# Designing a minibinder against a Hansschlegelia DUF3617 family protein

The target is a DUF3617 family protein from Hansschlegelia, possibly just one domain of it: MTAGFLRASLAAALGLALGCSPAWAENPFAGTWAPSCDPAPAKVVDNKLATLVFLDGAVKFSDFQCEILGWRKQGKRYRSELTCFKKGAEPVKRELAVRQIGEKLKVVVSEGAYAKILERCGN

The starting design is a 67-residue minibinder: SVDALAARYRRASPEERRAMRRRFRGLPAFDRLLREFAARRPGESPEEIGDLAFRHFLWVDLPELLQ

Backbone model:
Amino acid sequence: MTAGFLRASLAAALGLALGCSPAWAENPFAGTWAPSCDPAPAKVVDNKLATLVFLDGAVKFSDFQCEILGWRKQGKRYRSELTCFKKGAEPVKRELAVRQIGEKLKVVVSEGAYAKILERCGN
Amino acid sequence: SVDALAARYRRASPEERRAMRRRFRGLPAFDRLLREFAARRPGESPEEIGDLAFRHFLWVDLPELLQ
Repeated sequence: MTAGFLRASLAAALGLALGCSPAWAENPFAGTWAPSCDPAPAKVVDNKLATLVFLDGAVKFSDFQCEILGWRKQGKRYRSELTCFKKGAEPVKRELAVRQIGEKLKVVVSEGAYAKILERCGN
Repeated sequence: SVDALAARYRRASPEERRAMRRRFRGLPAFDRLLREFAARRPGESPEEIGDLAFRHFLWVDLPELLQ
């Protein structure tokens, strides 16, 4: 009986590690974001180009795929370094800044790479 | 999916990362990145080059191969 409790404790610890899906998905902004989720016809192309996707530990925008190296929160402002990848280009370091504005985000990536105010879109 | 694989790689130990990279050796896109990054980064160790090239491959090339 006592040995079973130790195994159950180890299994619970391993199960927590295996069931720690939330730990791998630590991104408060996960999802698809765009200037408009239902853009006017004249704005569809620009809206698509400005669409940004937050993933687990990553953000994708334009033709960049960027790893989020670590969040630093100060009130409604979040910052992180990025390592950004692009076909045919050297990996580059960028700064990500996110500010919550009600249900929207202002997202800025350094050196003119991105700057938009976004709303969350389904899928 | 690529997102899940990238997340797993990010959390992996150095030994597991090396094992993951080995599984993709032989694919032209990855082997090319290894050569290109090695040529452009002579001061970086093979481990650093392999790590950077594989992350580039996962985010940029692998999605295209899976389409």

None of these binders has been made or tested, so every structure and binding effect described here is a computed prediction.

## Helix 1 near the target's Asp56

Round 1 puts glutamate in place of Arg10 in the binder's first helix. The arginine forms a salt bridge with the target's Asp56, hydrogen-bonds to that residue's backbone and rests against Gly57. Predicted affinity decreases sharply. The variant cannot be placed on the target with confidence. A likely reason is repulsion, since the substitution brings a negative charge close to the target's acidic Asp56 and Glu67. The starting design stays.

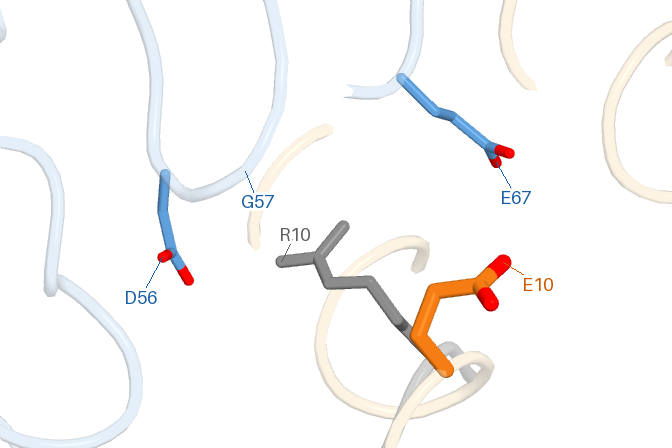
Glutamate in place of Arg10, laid onto the earlier pose near the target's Asp56, Gly57 and Glu67, with the old side chain gray, the new one orange and target residues blue. Only one of the repeated predictions is pictured each time, with dashes for its possible hydrogen bonds; the discussion ignores those that don't recur across predictions.

## Helix 4 against the target's Phe85 to Lys87

Round 2 tries aspartate in place of Val60, a helix 4 residue that nestles against the target's Phe85, Lys86 and Lys87. The result is a large decrease in predicted affinity, and no reliable binding mode emerges. Two nearby lysines might seem to invite an acid, but the valine probably supplies nonpolar contact that a short, charged side chain cannot. Val60 is kept.

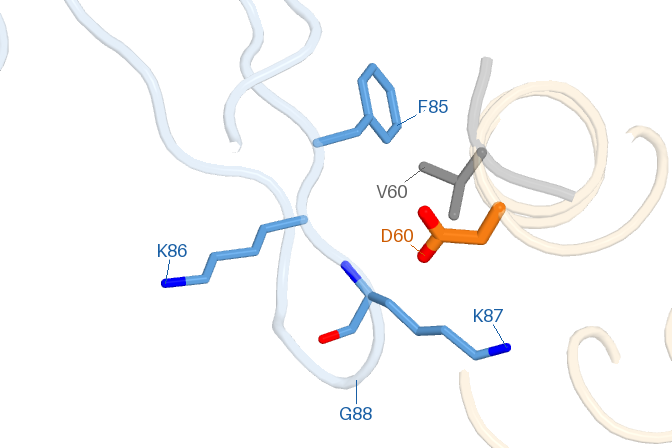
Aspartate in place of Val60, with the target's Phe85, Lys86, Lys87 and Gly88.

Round 3 puts proline in place of Val60, facing the same target residues. Here too predicted affinity decreases steeply, and the arrangement of the complex becomes uncertain. Proline is nonpolar, but it has no backbone NH to donate to the helix, so it may distort helix 4 just where it meets the target. The substitution is dropped.

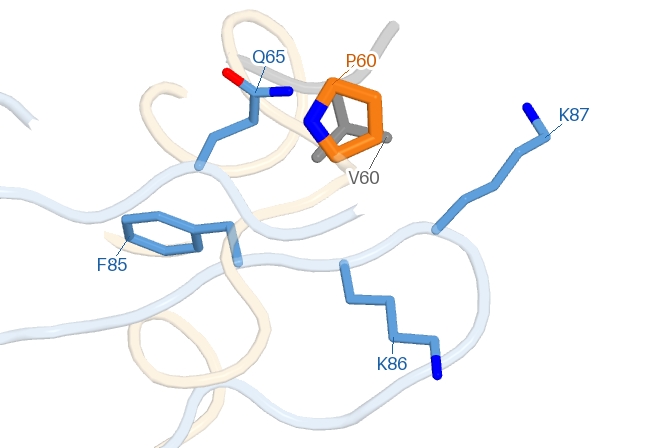
Proline in place of Val60, overlaid on the earlier pose with the target's Gln65, Phe85, Lys86 and Lys87.

In round 4, asparagine goes in place of Val60 and its contacts with the target's Phe85 to Lys87. Predicted affinity decreases, though less severely than with aspartate or proline. The binder settles differently, with Asn60 touching the target's Lys86 and Lys87 and hydrogen-bonding to the Lys87 backbone, but no longer reaching Phe85. The new bond apparently does not make up for valine's nonpolar fit, and the starting design remains the best so far.

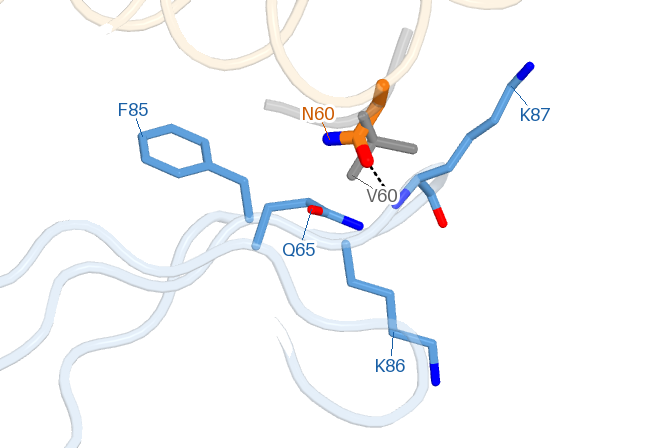
Asparagine in place of Val60, beside the target's Gln65, Phe85, Lys86 and Lys87.

## Around the target's Glu67 and Phe85

Round 5 returns to helix 1 with leucine in place of Arg10, the partner of the target's Asp56 and Gly57. Predicted affinity increases. The binder moves on the target, Leu10 lies against the target's Glu67, and the salt bridge from the binder's Asp61 to the target's Lys87 disappears. Leucine suits a helix and may cover the hydrocarbon part of Glu67 without adding charge. The arginine's salt bridge is evidently dispensable, which suggests that the trouble in round 1 is the added acid. This becomes the best design so far, and Leu10 is carried forward.

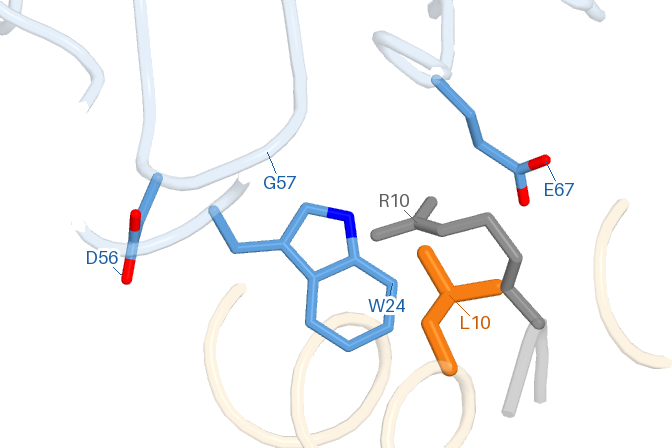
Leucine in place of Arg10, with the target's Trp24, Asp56, Gly57 and Glu67.

Round 6 tests arginine in place of Trp59. This helix 4 tryptophan spreads across the target's Ala58, Lys60, Gln65, Glu67 and Phe85, and also hydrogen-bonds to Glu67. A large decrease in predicted affinity follows, with no dependable placement of the binder. Arginine could in principle pair with Glu67, but its flexible chain is probably a poor replacement for a broad, rigid ring lying across the target's strands. Trp59 stays.

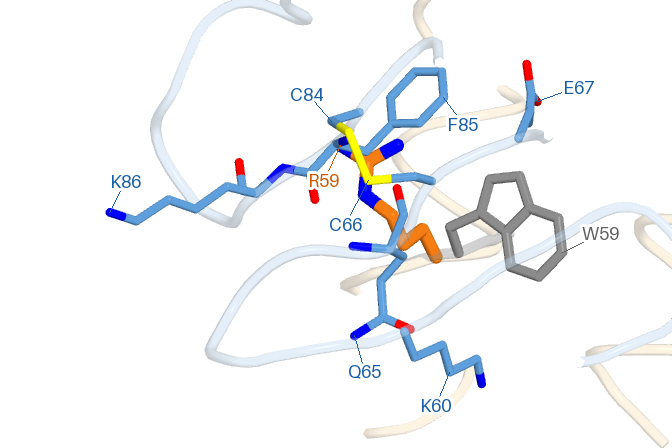
Arginine in place of Trp59, laid onto the earlier pose among the target's Lys60, Gln65, Cys66, Glu67, Cys84, Phe85 and Lys86.

Round 7 puts phenylalanine in place of Leu52, which sits earlier in helix 4 against the target's Phe85 and Pro91. Predicted affinity decreases greatly. Phe52 still touches Pro91 but loses Phe85. Both side chains are hydrophobic, so shape is the likely issue: the flat ring seems unable to fit where the branched leucine does. Leucine is retained.

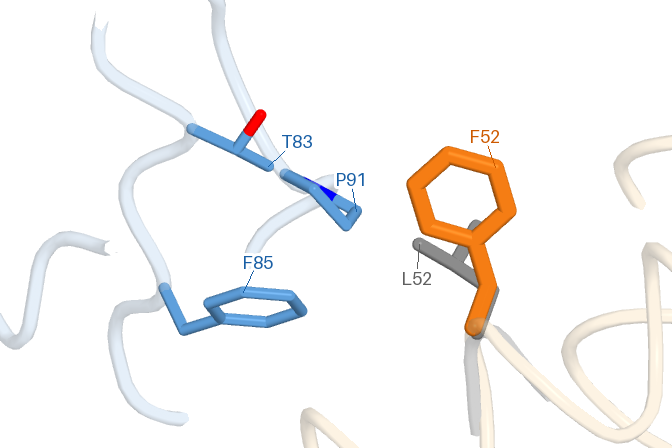
Phenylalanine in place of Leu52, near the target's Thr83, Phe85 and Pro91.

## Helices 2, 4 and 1 of the binder

Round 8 introduces glutamate in place of Arg23, a helix 2 residue with no consistent contact with the target. Predicted affinity is essentially unchanged. Glu23 forms no lasting contact either, which probably explains why reversing the charge matters so little here. The substitution is not carried forward.

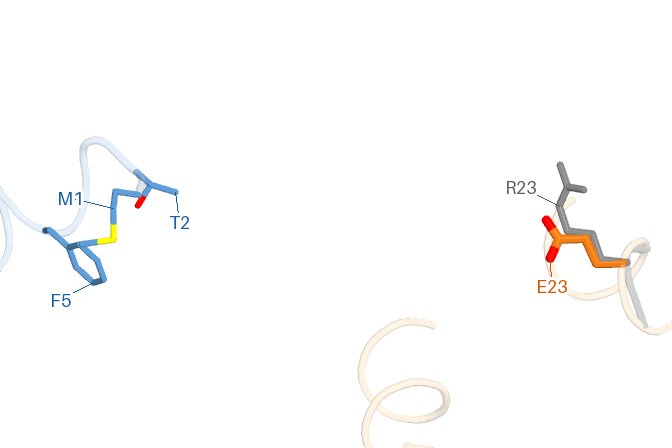
Glutamate in place of Arg23, shown with the target's Met1, Thr2 and Phe5.

Round 9 puts glutamine in place of Val60, which still lies against the target's Phe85, Lys86 and Lys87. Compared with the best design so far, predicted affinity decreases sharply. Gln60 touches those same residues and adds hydrogen bonds to the target's Gln65 and the backbones of Phe85 and Lys87. However, the binder is displaced, and its His56 loses a hydrogen bond to the backbone of the target's Lys86.

As with asparagine, extra hydrogen bonds do not make a better design. Polar groups must shed water to form them, and a compact nonpolar side chain probably seats the helix better. Valine stays.

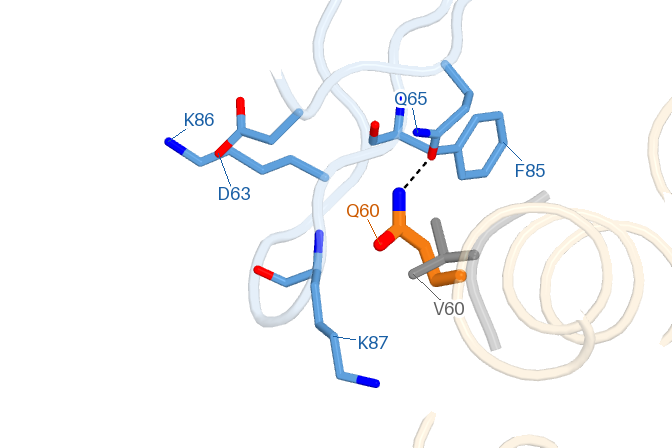
Glutamine in place of Val60, with the target's Asp63, Gln65, Phe85, Lys86 and Lys87.

In round 10, tyrosine goes in place of Arg8, a helix 1 residue that has no stable partner on the target. There is no appreciable change in predicted affinity. Tyr8 only grazes the target's Gly4 and Phe5, presumably too lightly to contribute, and Arg8 is kept.

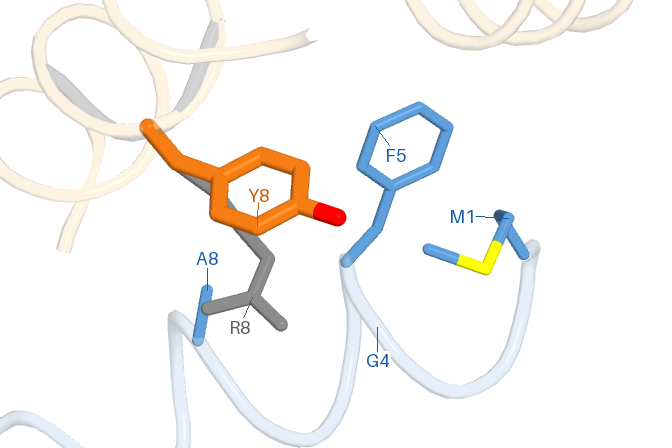
Tyrosine in place of Arg8, with the old binder laid onto the new pose near the target's Met1, Gly4, Phe5 and Ala8.

## Helix 4 and the target's Phe85 to Pro91

Round 11 tries isoleucine in place of His56. In the best design so far, this histidine leans on the target's Phe85 and hydrogen-bonds to the Lys86 backbone. Predicted affinity decreases by a wide margin, and the binder has no well-defined position. Isoleucine offers neither a flat ring nor a side-chain hydrogen bond, and either loss could be responsible. The substitution is discarded.

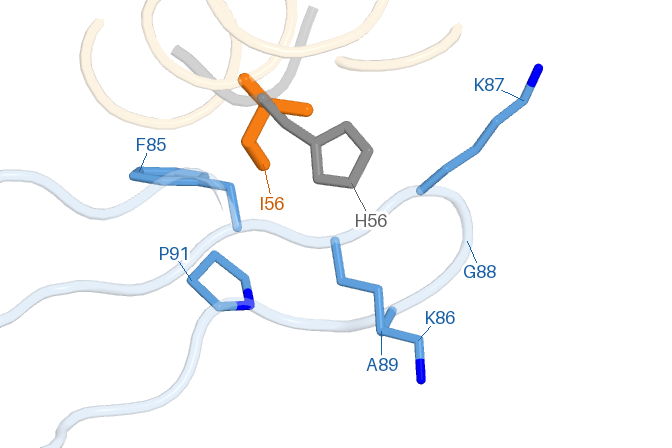
Isoleucine in place of His56, with the target's Phe85, Lys86, Lys87, Gly88, Ala89 and Pro91.

Round 12 puts tyrosine in place of His56, the same neighbor of the target's Phe85 and Lys86. This time predicted affinity increases. Tyr56 keeps the Phe85 contact and hydrogen-bonds to the backbone of the target's Gly88 instead, while the binder's Asp61 regains its salt bridge with the target's Lys87. Tyrosine likely works because it preserves histidine's pairing of a ring with a polar group and reaches farther along the loop. The best design so far now carries both Leu10 and Tyr56.

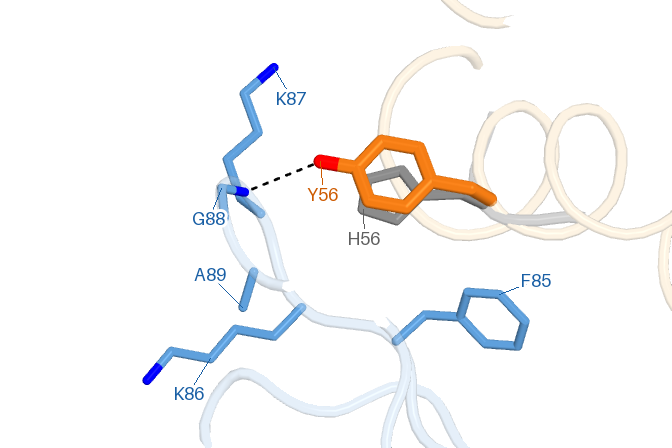
Tyrosine in place of His56, beside the target's Phe85, Lys86, Lys87, Gly88 and Ala89.

Round 13 places aspartate in place of Leu52, the binder residue set against the target's Phe85 and Pro91. The decrease in predicted affinity is large. The binder changes position, and Asp52 makes only a glancing contact with Phe85. Taken with round 7, this suggests that the spot needs both nonpolar character and a shape like leucine's, so Leu52 remains.

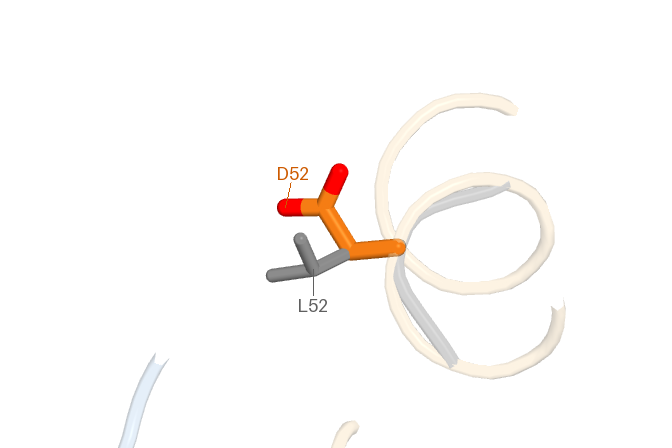
Aspartate in place of Leu52, with the old binder laid onto the new pose and no target residue close enough to draw.

Round 14 tests leucine in place of Tyr56, which rests on the target's Phe85 and bonds to the Gly88 backbone. Predicted affinity decreases strongly, and the modelled complex is no longer trustworthy. Leucine and isoleucine both fare badly where histidine and tyrosine do well, so hydrophobicity alone seems insufficient. These variants do not separate the value of the ring from that of the hydrogen bond. Tyr56 is kept.

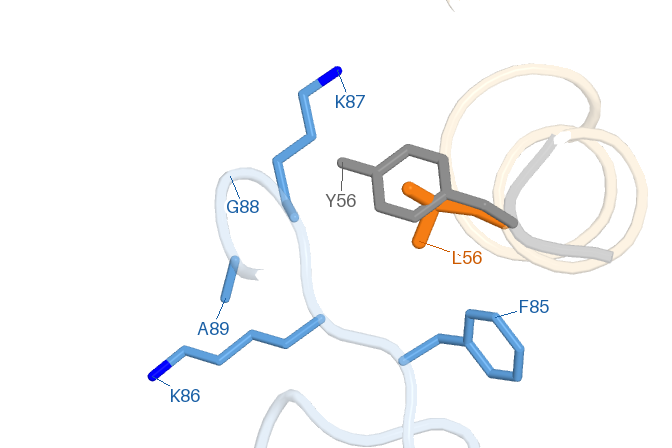
Leucine in place of Tyr56, overlaid on the earlier pose with the target's Phe85, Lys86, Lys87, Gly88 and Ala89.

## Salt bridges to the target's Asp56 and Glu67

Round 15 puts proline in place of Arg11. This helix 1 arginine lies against the target's Trp24 and forms a salt bridge with its Asp56. Predicted affinity decreases substantially. Pro11 holds no persistent contact with the target, and the binder's Asp61 also loses its salt bridge to the target's Lys87. Proline may disturb the helix as well as removing contacts, so the whole loss cannot be assigned to the missing charge. Arg11 stays.

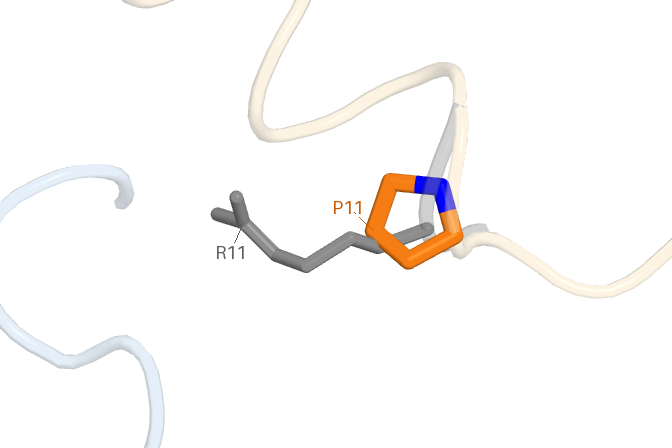
Proline in place of Arg11, with the old binder laid onto the new pose and no target residue near enough to be shown.

Round 16 tries histidine in place of Arg55, a helix 4 residue that forms a salt bridge with the target's Glu67 and touches Phe85. The outcome is a steep decrease in predicted affinity, with the binder's placement left in doubt. Histidine is shorter and mostly uncharged at neutral pH, so it probably cannot serve both partners. The arginine is retained.

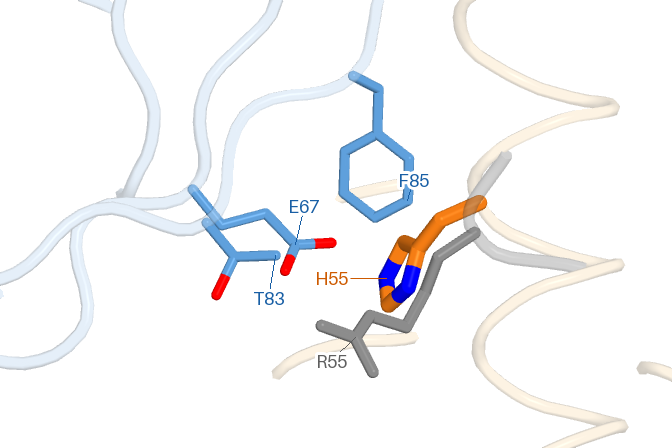
Histidine in place of Arg55, laid onto the earlier pose with the target's Glu67, Thr83 and Phe85.

## What this target wants from a binder

The overall best design comes from round 12, with leucine in place of Arg10 and tyrosine in place of His56. Its predicted affinity is far higher than that of the starting design, and its interface is modelled with confidence.

Its sequence is: SVDALAARYLRASPEERRAMRRRFRGLPAFDRLLREFAARRPGESPEEIGDLAFRYFLWVDLPELLQ

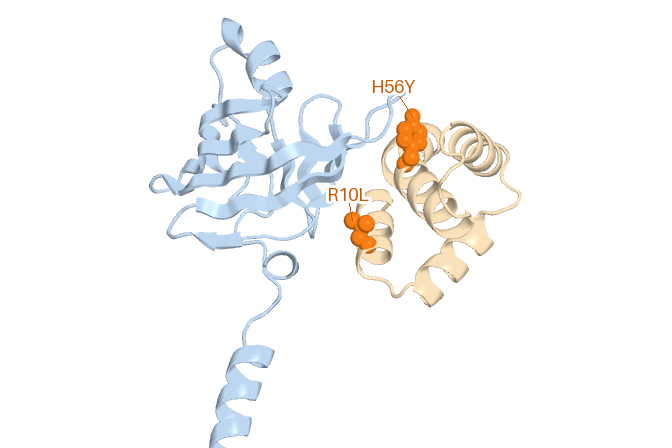
The whole final complex, with the target pale blue, the binder pale orange and the side chains that differ from the start as orange spheres.

The predictions favor an interface carried by helix 4, with binder positions 52, 55, 56, 59 and 60 gathered around the target's Phe85. They favor leucine's branched shape at 52, arginine's reach and charge at 55, a hydrogen-bonding ring at 56 (tyrosine over histidine), tryptophan's broad face at 59 and a compact nonpolar valine at 60. In helix 1, they favor leucine at 10, against the target's Glu67, and arginine at 11, by its Trp24 and Asp56.

Around this core, the modelled salt bridges join the binder's Asp3 to the target's Lys60, its Arg40 and Arg41 to Glu90, and its Asp61 and Glu64 to Lys87. The binder's Phe37 also touches the target's Pro91. None of these binder residues is varied, so their individual worth is unknown.

The predictions argue against acids at binder positions 10, 52 and 60, proline at 11 or 60, phenylalanine at 52, histidine at 55, aliphatic side chains at 56 and arginine at 59. They also disfavor polar amides at 60, even when these add hydrogen bonds. The substitutions tried at 8 and 23, outside the main contact surface, make little predicted difference.